The target is a bacterial group III truncated hemoglobin.

Target sequence: MSGASAPAHRGRDLDDRVEITEFVTRFYRAIAQDDQFHRYFHTIANVDWHAHTLDLADFWTAVLLGEPHQHAVETIEAHRWLHDTEPFDDNLFELWVEILDATLDGGWNGPMTESARRRGRGLAWAMAKRLTGHTPRRTP

Starting nanobody, numbered sequentially: QVQLVESGGGLVQAEGSLRLSCLVSGDTLDYILLGWYRQAPGKQREFVARISIGGKTKYADSVRGRFTISKDNSKKTLYLQMGSLQPEDTAVYYCRLLSEDRYWGQGTQVTVSS

Predicted starting complex, target first:
Amino acid sequence: MSGASAPAHRGRDLDDRVEITEFVTRFYRAIAQDDQFHRYFHTIANVDWHAHTLDLADFWTAVLLGEPHQHAVETIEAHRWLHDTEPFDDNLFELWVEILDATLDGGWNGPMTESARRRGRGLAWAMAKRLTGHTPRRTP
Amino acid sequence: QVQLVESGGGLVQAEGSLRLSCLVSGDTLDYILLGWYRQAPGKQREFVARISIGGKTKYADSVRGRFTISKDNSKKTLYLQMGSLQPEDTAVYYCRLLSEDRYWGQGTQVTVSS
């Protein structure tokens, strides 16, 4: 089991709000603690983590459980001021996807988990393209 | 709660090899990424290599092909196998665990003589 690729006995699927909220909490707290993301969350944006986690749980619930999907463009544009202040580079999006994949691998398994993996990568690449004009060149 | 203890540093001649270990104590099932960073005198700490809980690895361009990161979950140990060492690899090497919190080790000195 140890040292293998994907763990065999991970947690439940991301098929209800409780699991999605736990995923969002783990994922975005890890993002905020990463050195490359730290300045965006703690210096530039000064994020209120309780409120932000609730907003993110709402967003991911909508994405995964079939709620309205119109928020993706709004989410991307809400980050434009941050990009204008300190430009995102391709390495940042690749790292975001790496942390996403690792978070999912560490806690969840199932078809909704794979949907989250796919849709999260899609969002990251869409955001990179819309904000920077190109998609990351490296595969995570 | 979680502690990281690096070992295996030392003095080695150029072109030599060295294996660093990082023992992770506490509950390690919560980690997302494990990694190695290094800091040479007067320089900023820089990324060396990382491995995800799922086993995917990434390396800095300066060490790709010479260093290998691995882990042994049963021993709660992260490894860095360093080969073809050069004087430019001289630094304090730090283990890092990324989870919901930030954890760093105290570092182990690697000195590569010319």

All structures here are predicted, and every binding outcome is computed from their interfaces rather than measured.

The first trial is Gly54Ser/Ser99Gly. Gly54 in CDR2 grazes target Asp105, and Ser99 in CDR3 brushes target Arg29, Ala30 and Gln33. The pair would seem to leave predicted affinity higher, and it becomes the parent. Ser54 hydrogen-bonds to Asp105, Gly99 only skims Ala30, and binder Leu33 now rests against target Glu98. The new hydroxyl plausibly helps, though either mutation could be responsible.

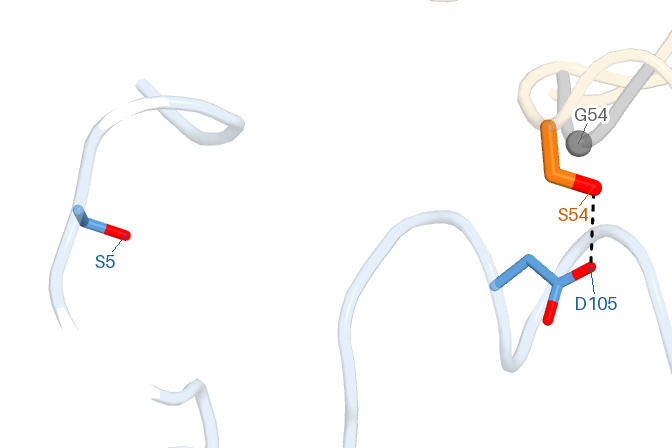
Gly54Ser near target Ser5 and Asp105, with the old side chain gray, the new one orange and target residues blue. Each close-up shows one of several predicted models, with close polar atoms joined by dashes; the text follows the consensus of the predictions, so the two can differ.

Lys58His/Gly99Tyr changes a CDR2 lysine paired with target Glu94 and the glycine beside target Ala30. For this variant, predicted binding strength shrinks sharply, and the parent stays. No reliable pose emerges. Histidine is shorter and mostly neutral, so it probably loses the salt bridge, while tyrosine may not fit.

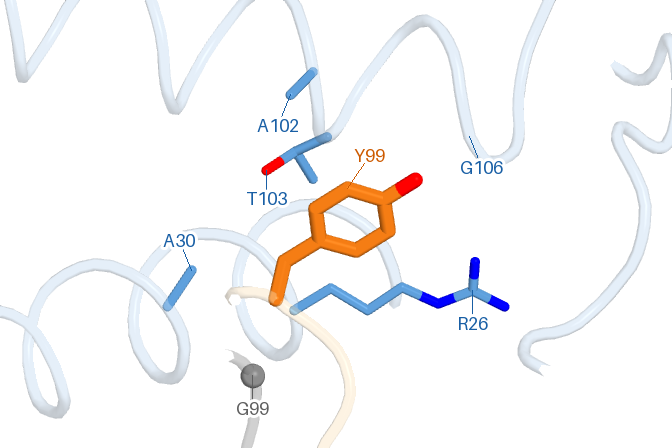
Gly99Tyr with target Arg26, Ala30, Ala102, Thr103 and Gly106.

Ser54Asn/Gly99Pro alters the hydrogen-bond donor to target Asp105 and the same glycine. The modelled complex seems far more loosely bound, with no trustworthy placement, so both are dropped. Proline could strain CDR3, or asparagine could misplace the donor.

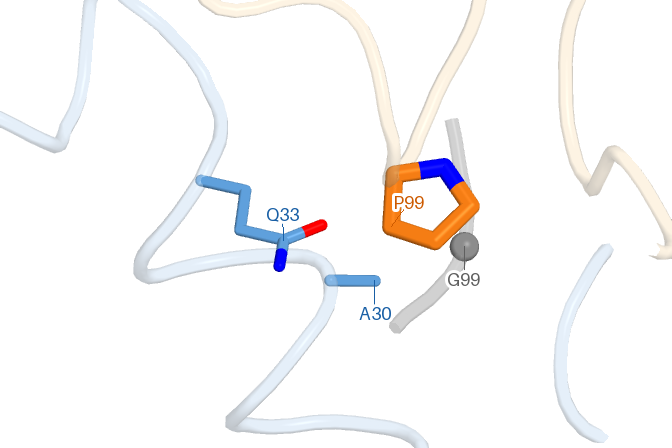
Gly99Pro with target Ala30 and Gln33.

Arg50Lys/Arg102Asn replaces two arginines. Arg50 in CDR2 forms a salt bridge with target Glu98, while Arg102 in CDR3 pairs with target Asp35 and hydrogen-bonds to the target's Gln33 backbone. Predicted affinity appears much lower, and the parent holds. The pose is uncertain, but lysine may keep the charge without matching arginine's reach, and asparagine gives up the charge altogether.

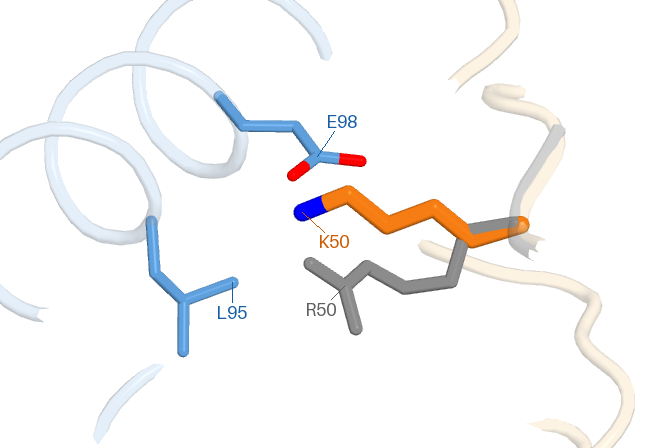
Arg50Lys, overlaid on the parent's pose, with target Leu95 and Glu98.

In Leu33His/Asp101Trp, the CDR1 leucine lies against target Glu98 and Ala102, and the CDR3 aspartate grazes target Gln33. Computed binding strength falls steeply, and neither mutation is kept. The nanobody finds no convincing position. A polar ring may suit the leucine's niche poorly, or tryptophan may be too bulky.

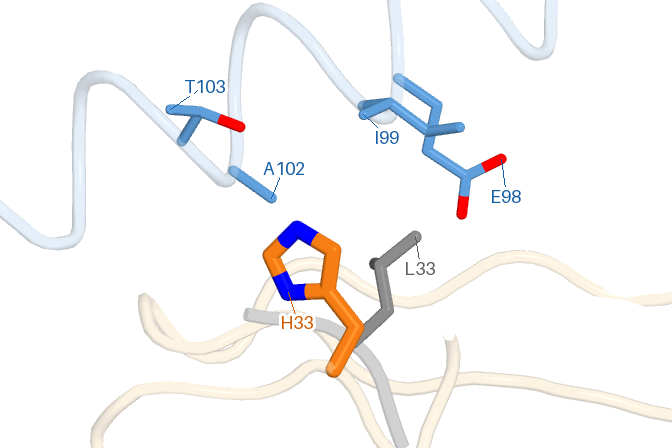
Leu33His, overlaid on the parent's pose, with target Glu98, Ile99, Ala102 and Thr103.

Ile32Val/Leu98Ile changes a CDR1 contact with target Ala102 and a CDR3 leucine lightly touching target Ala30, Gln33, Asp34 and Ile99. The predicted complex seems much looser, leaving the parent in place. With no dependable pose, the cause is unclear, though both shorter reach and branching nearer the backbone could spoil a close fit.

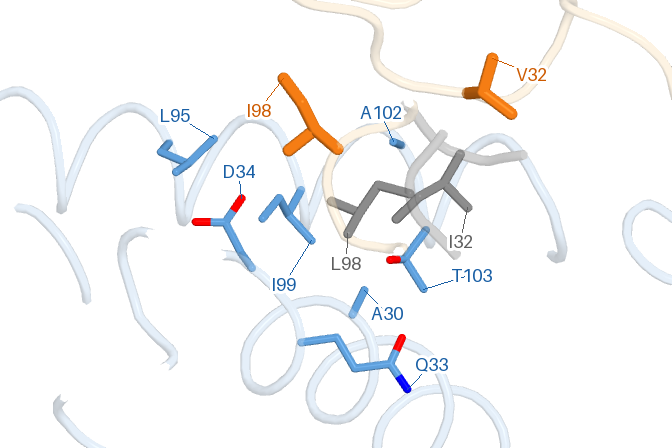
Ile32Val and Leu98Ile with target Ala30, Gln33, Asp34, Ile99 and Ala102.

Leu98Phe/Glu100Tyr replaces that leucine and a CDR3 glutamate that forms a salt bridge with target Arg29 and a backbone hydrogen bond to target Gln33. The pair would seem to leave predicted affinity far lower, and it is set aside. The binding mode is unresolved. Two rings may crowd the target helix, and tyrosine cannot supply the negative charge.

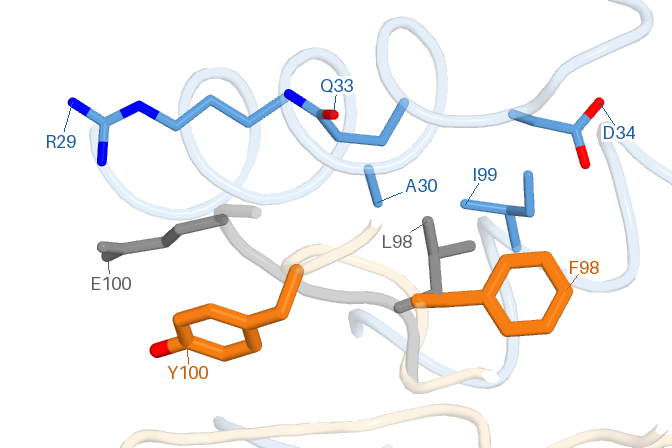
Leu98Phe and Glu100Tyr, overlaid on the parent's pose, with target Arg29, Ala30, Gln33 and Ile99.

Arg50Trp/Leu98Met changes the partner of target Glu98 and the leucine near target Ile99. Modelled binding strength shrinks greatly, so the parent remains. No credible pose results. Losing the salt bridge is a likely cause, although methionine is not tested alone.

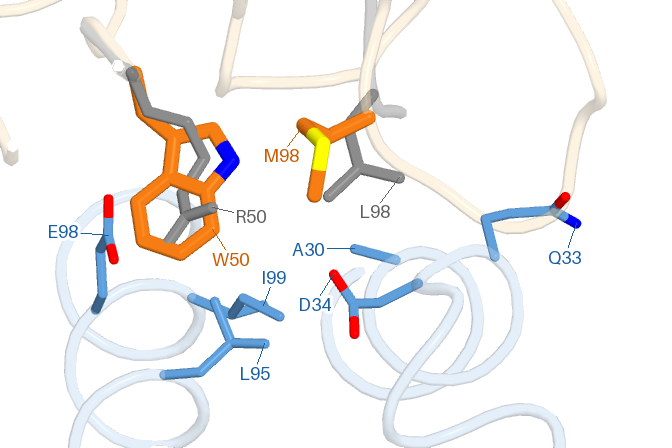
Arg50Trp and Leu98Met, overlaid on the parent's pose, with target Gln33, Leu95, Glu98 and Ile99.

Ile32Val/Glu100Val revisits the contacts with target Ala102 and Arg29. The computed complex seems far more loosely bound, its geometry is doubtful, and the variant is discarded. This trial shares Val32 with one earlier loss and removal of Glu100 with another, so both remain suspect.

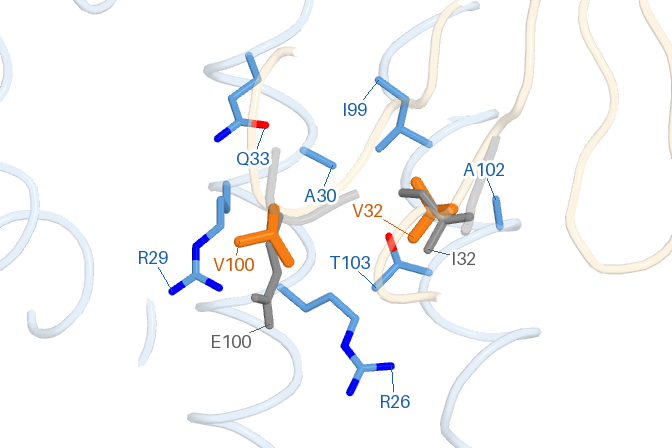
Ile32Val and Glu100Val with target Arg26, Arg29, Gln33 and Ala102.

Asp101Asn/Arg102Leu changes the aspartate skimming target Gln33 and the arginine engaging target Gln33 and Asp35. Predicted affinity appears higher, and this becomes the parent. Asn101 hydrogen-bonds to target Arg29, as does the binder's Glu100 backbone. Leu102 loses the salt bridge but has a backbone hydrogen bond to Gln33. The new bonds may compensate, and the Arg102 charge looks dispensable, at least alongside Asn101.

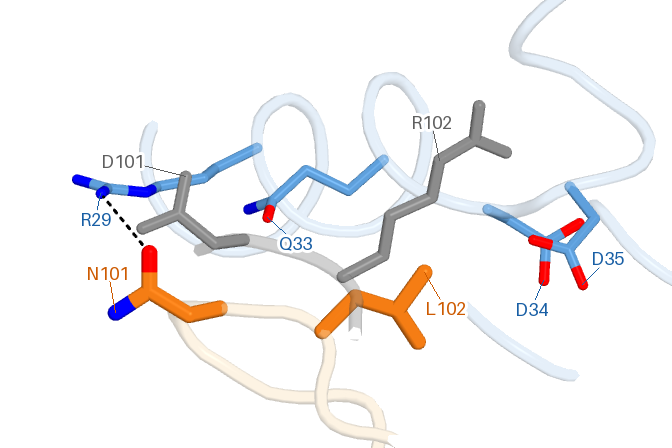
Asp101Asn and Arg102Leu with target Arg29, Gln33, Asp34 and Asp35.

In Ile32Leu/Lys58Arg, the isoleucine contacts target Ala102, and the lysine pairs with target Glu94 while leaning on target Glu98. Predicted binding strength grows, and both mutations are carried forward. Leu32 keeps the Ala102 contact, and Arg58 lies against both glutamates, forming salt bridges with each. Its broad guanidinium group plausibly spans acids that lysine cannot, though leucine may contribute too.

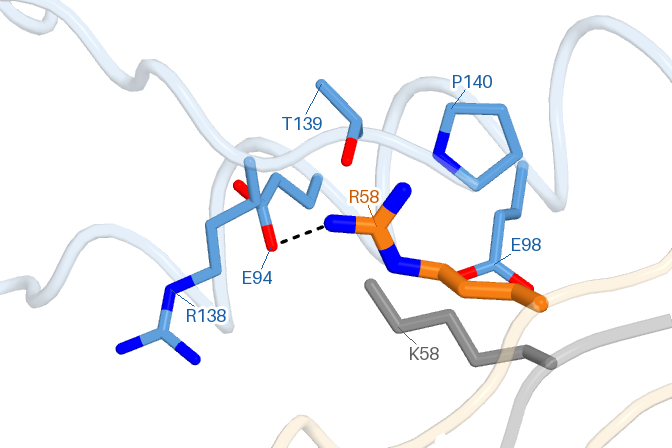
Lys58Arg with target Glu94, Glu98, Arg138, Thr139 and Pro140.

Asp30Glu/Asn101Gln lengthens a CDR1 residue with no consistent target contact and an asparagine that, in this parent, only brushes target Arg29 and Gln33. The modelled complex seems much more loosely bound, and the parent stands. Glu30 still has no stable partner, Gln101 grazes only Gln33, and binder Lys56 gains a salt bridge to target Asp101. These contacts do not explain so large a drop.

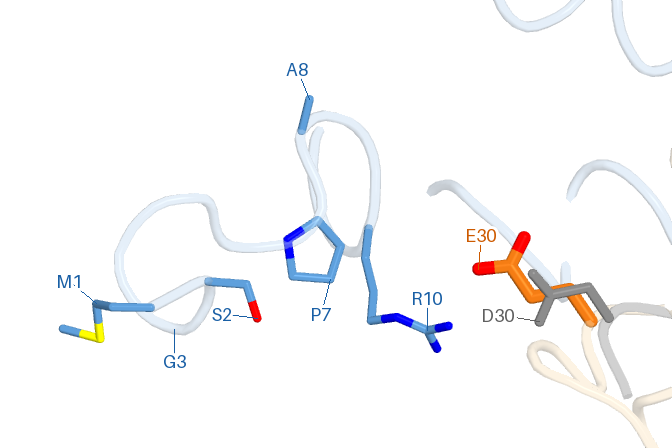
Asp30Glu with target Met1, Ser2, Gly3, Pro7, Ala8 and Arg10.

Leu33His/Arg50Lys changes the leucine, now lightly touching target Leu95, Glu98, Ile99 and Ala102, and the arginine paired with Glu98. The pair would seem to leave predicted affinity far lower, and it is not adopted. The model cannot settle on a pose. Each mutation appears in an earlier loss, suggesting, without isolating either, that the patch around Glu98 is sensitive to side-chain shape.

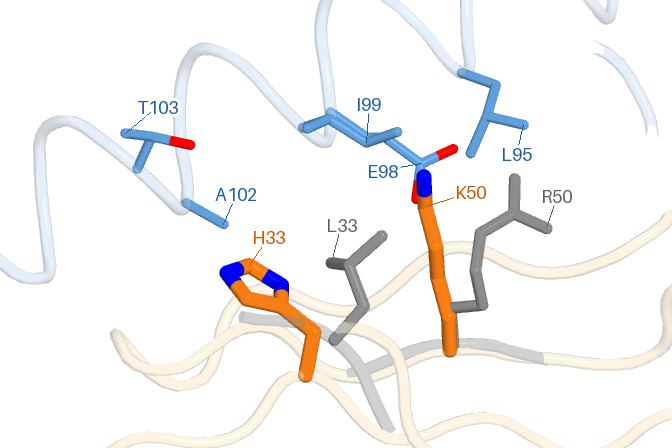
Leu33His and Arg50Lys, overlaid on the parent's pose, with target Leu95, Glu98, Ile99 and Ala102.

Leu33Val/Leu102Ile alters that same leucine and the one now resting on target Asp35. Computed binding strength shrinks sharply, with no reliable pose, and the parent is retained. Both replacements stay hydrophobic but branch next to the backbone, so shape may matter more than greasiness.

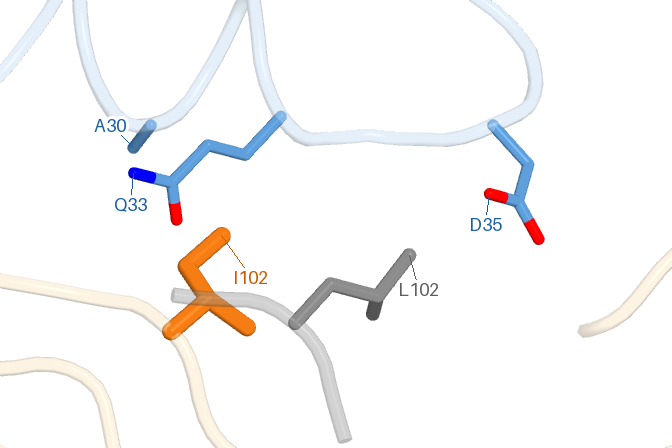
Leu102Ile with target Ala30, Gln33 and Asp35.

Leu32Phe/Asn101Trp changes the contact with target Ala102 and the asparagine near target Arg29 and Gln33. The predicted complex seems far looser, and neither mutation stays. Placement is uncertain, but either ring could be too large. Trp101 also features in an earlier loss.

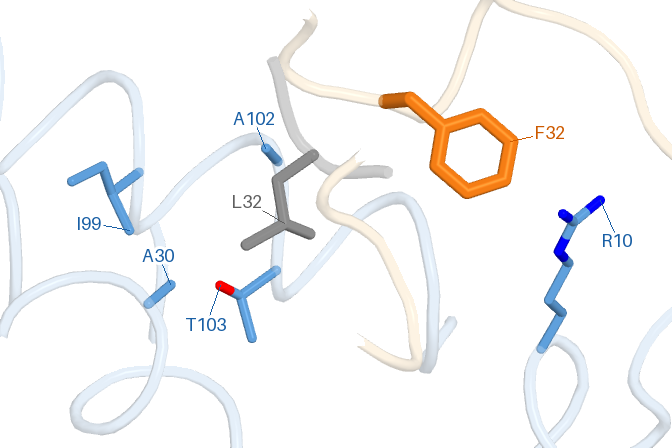
Leu32Phe with target Arg10, Ala30, Ile99, Ala102 and Thr103.

Leu32Tyr/Lys56Pro changes the Ala102 contact again, along with a CDR2 lysine that pairs with target Asp105 while sitting close to the like-charged target Arg117. Predicted affinity appears much lower, no convincing pose forms, and the parent holds. Proline removes the repulsion but also the salt bridge, and may distort the loop. Tyrosine may overfill its site.

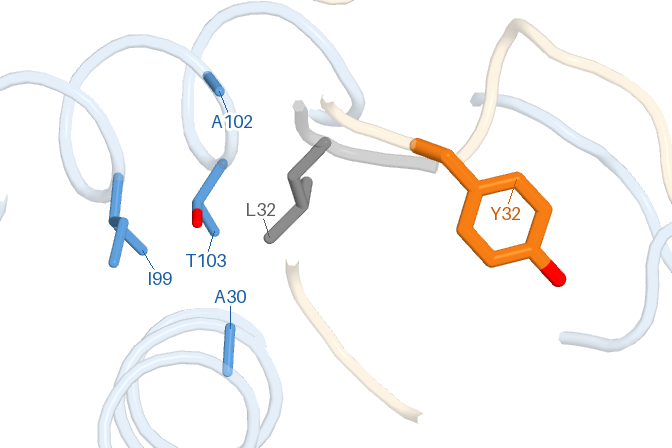
Leu32Tyr, overlaid on the parent's pose, with target Ala30, Ile99, Ala102 and Thr103.

The best design carries Ile32Leu/Gly54Ser/Lys58Arg/Ser99Gly/Asp101Asn/Arg102Leu. It is predicted to bind far better than the starting nanobody, with moderate confidence in its interface.

Final sequence: QVQLVESGGGLVQAEGSLRLSCLVSGDTLDYLLLGWYRQAPGKQREFVARISISGKTRYADSVRGRFTISKDNSKKTLYLQMGSLQPEDTAVYYCRLLGENLYWGQGTQVTVSS

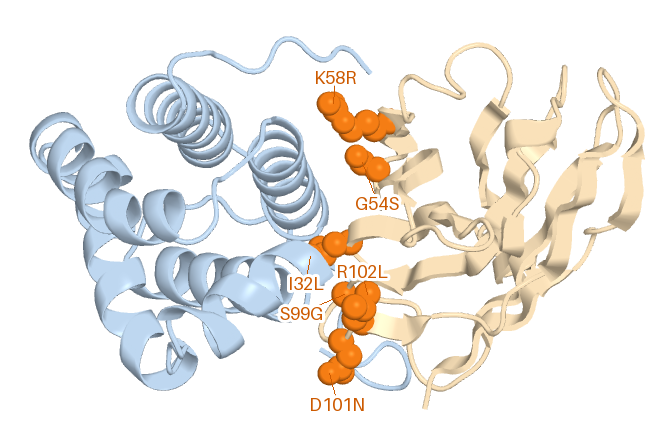
The whole final complex, with the target pale blue, the nanobody pale orange and side chains differing from the start as orange spheres.

The predictions favor a binder that meets this target's acidic helix surface with long cations and a small hydrogen-bond donor. Binder Arg50 and Arg58 engage target Glu98, Arg58 also reaches Glu94, and binder Ser54 and Lys56 meet target Asp105. Binder Arg96, never varied, pairs with target Asp34 and Asp35.

Elsewhere they favor modest aliphatic side chains, with leucines at binder positions 32 and 33 near target Ala102, at 98 against target Gln33 and Ile99, and at 102 against target Asp35. In CDR3 they favor glycine at 99, with Glu100 and Asn101 beside target Arg29.

They disfavor added aromatic rings, proline in these loops, shorter or neutral replacements for Arg50 and Arg58, and swapping leucine for valine or isoleucine. Because every mutation is tested in a pair, these preferences describe combinations more securely than single residues.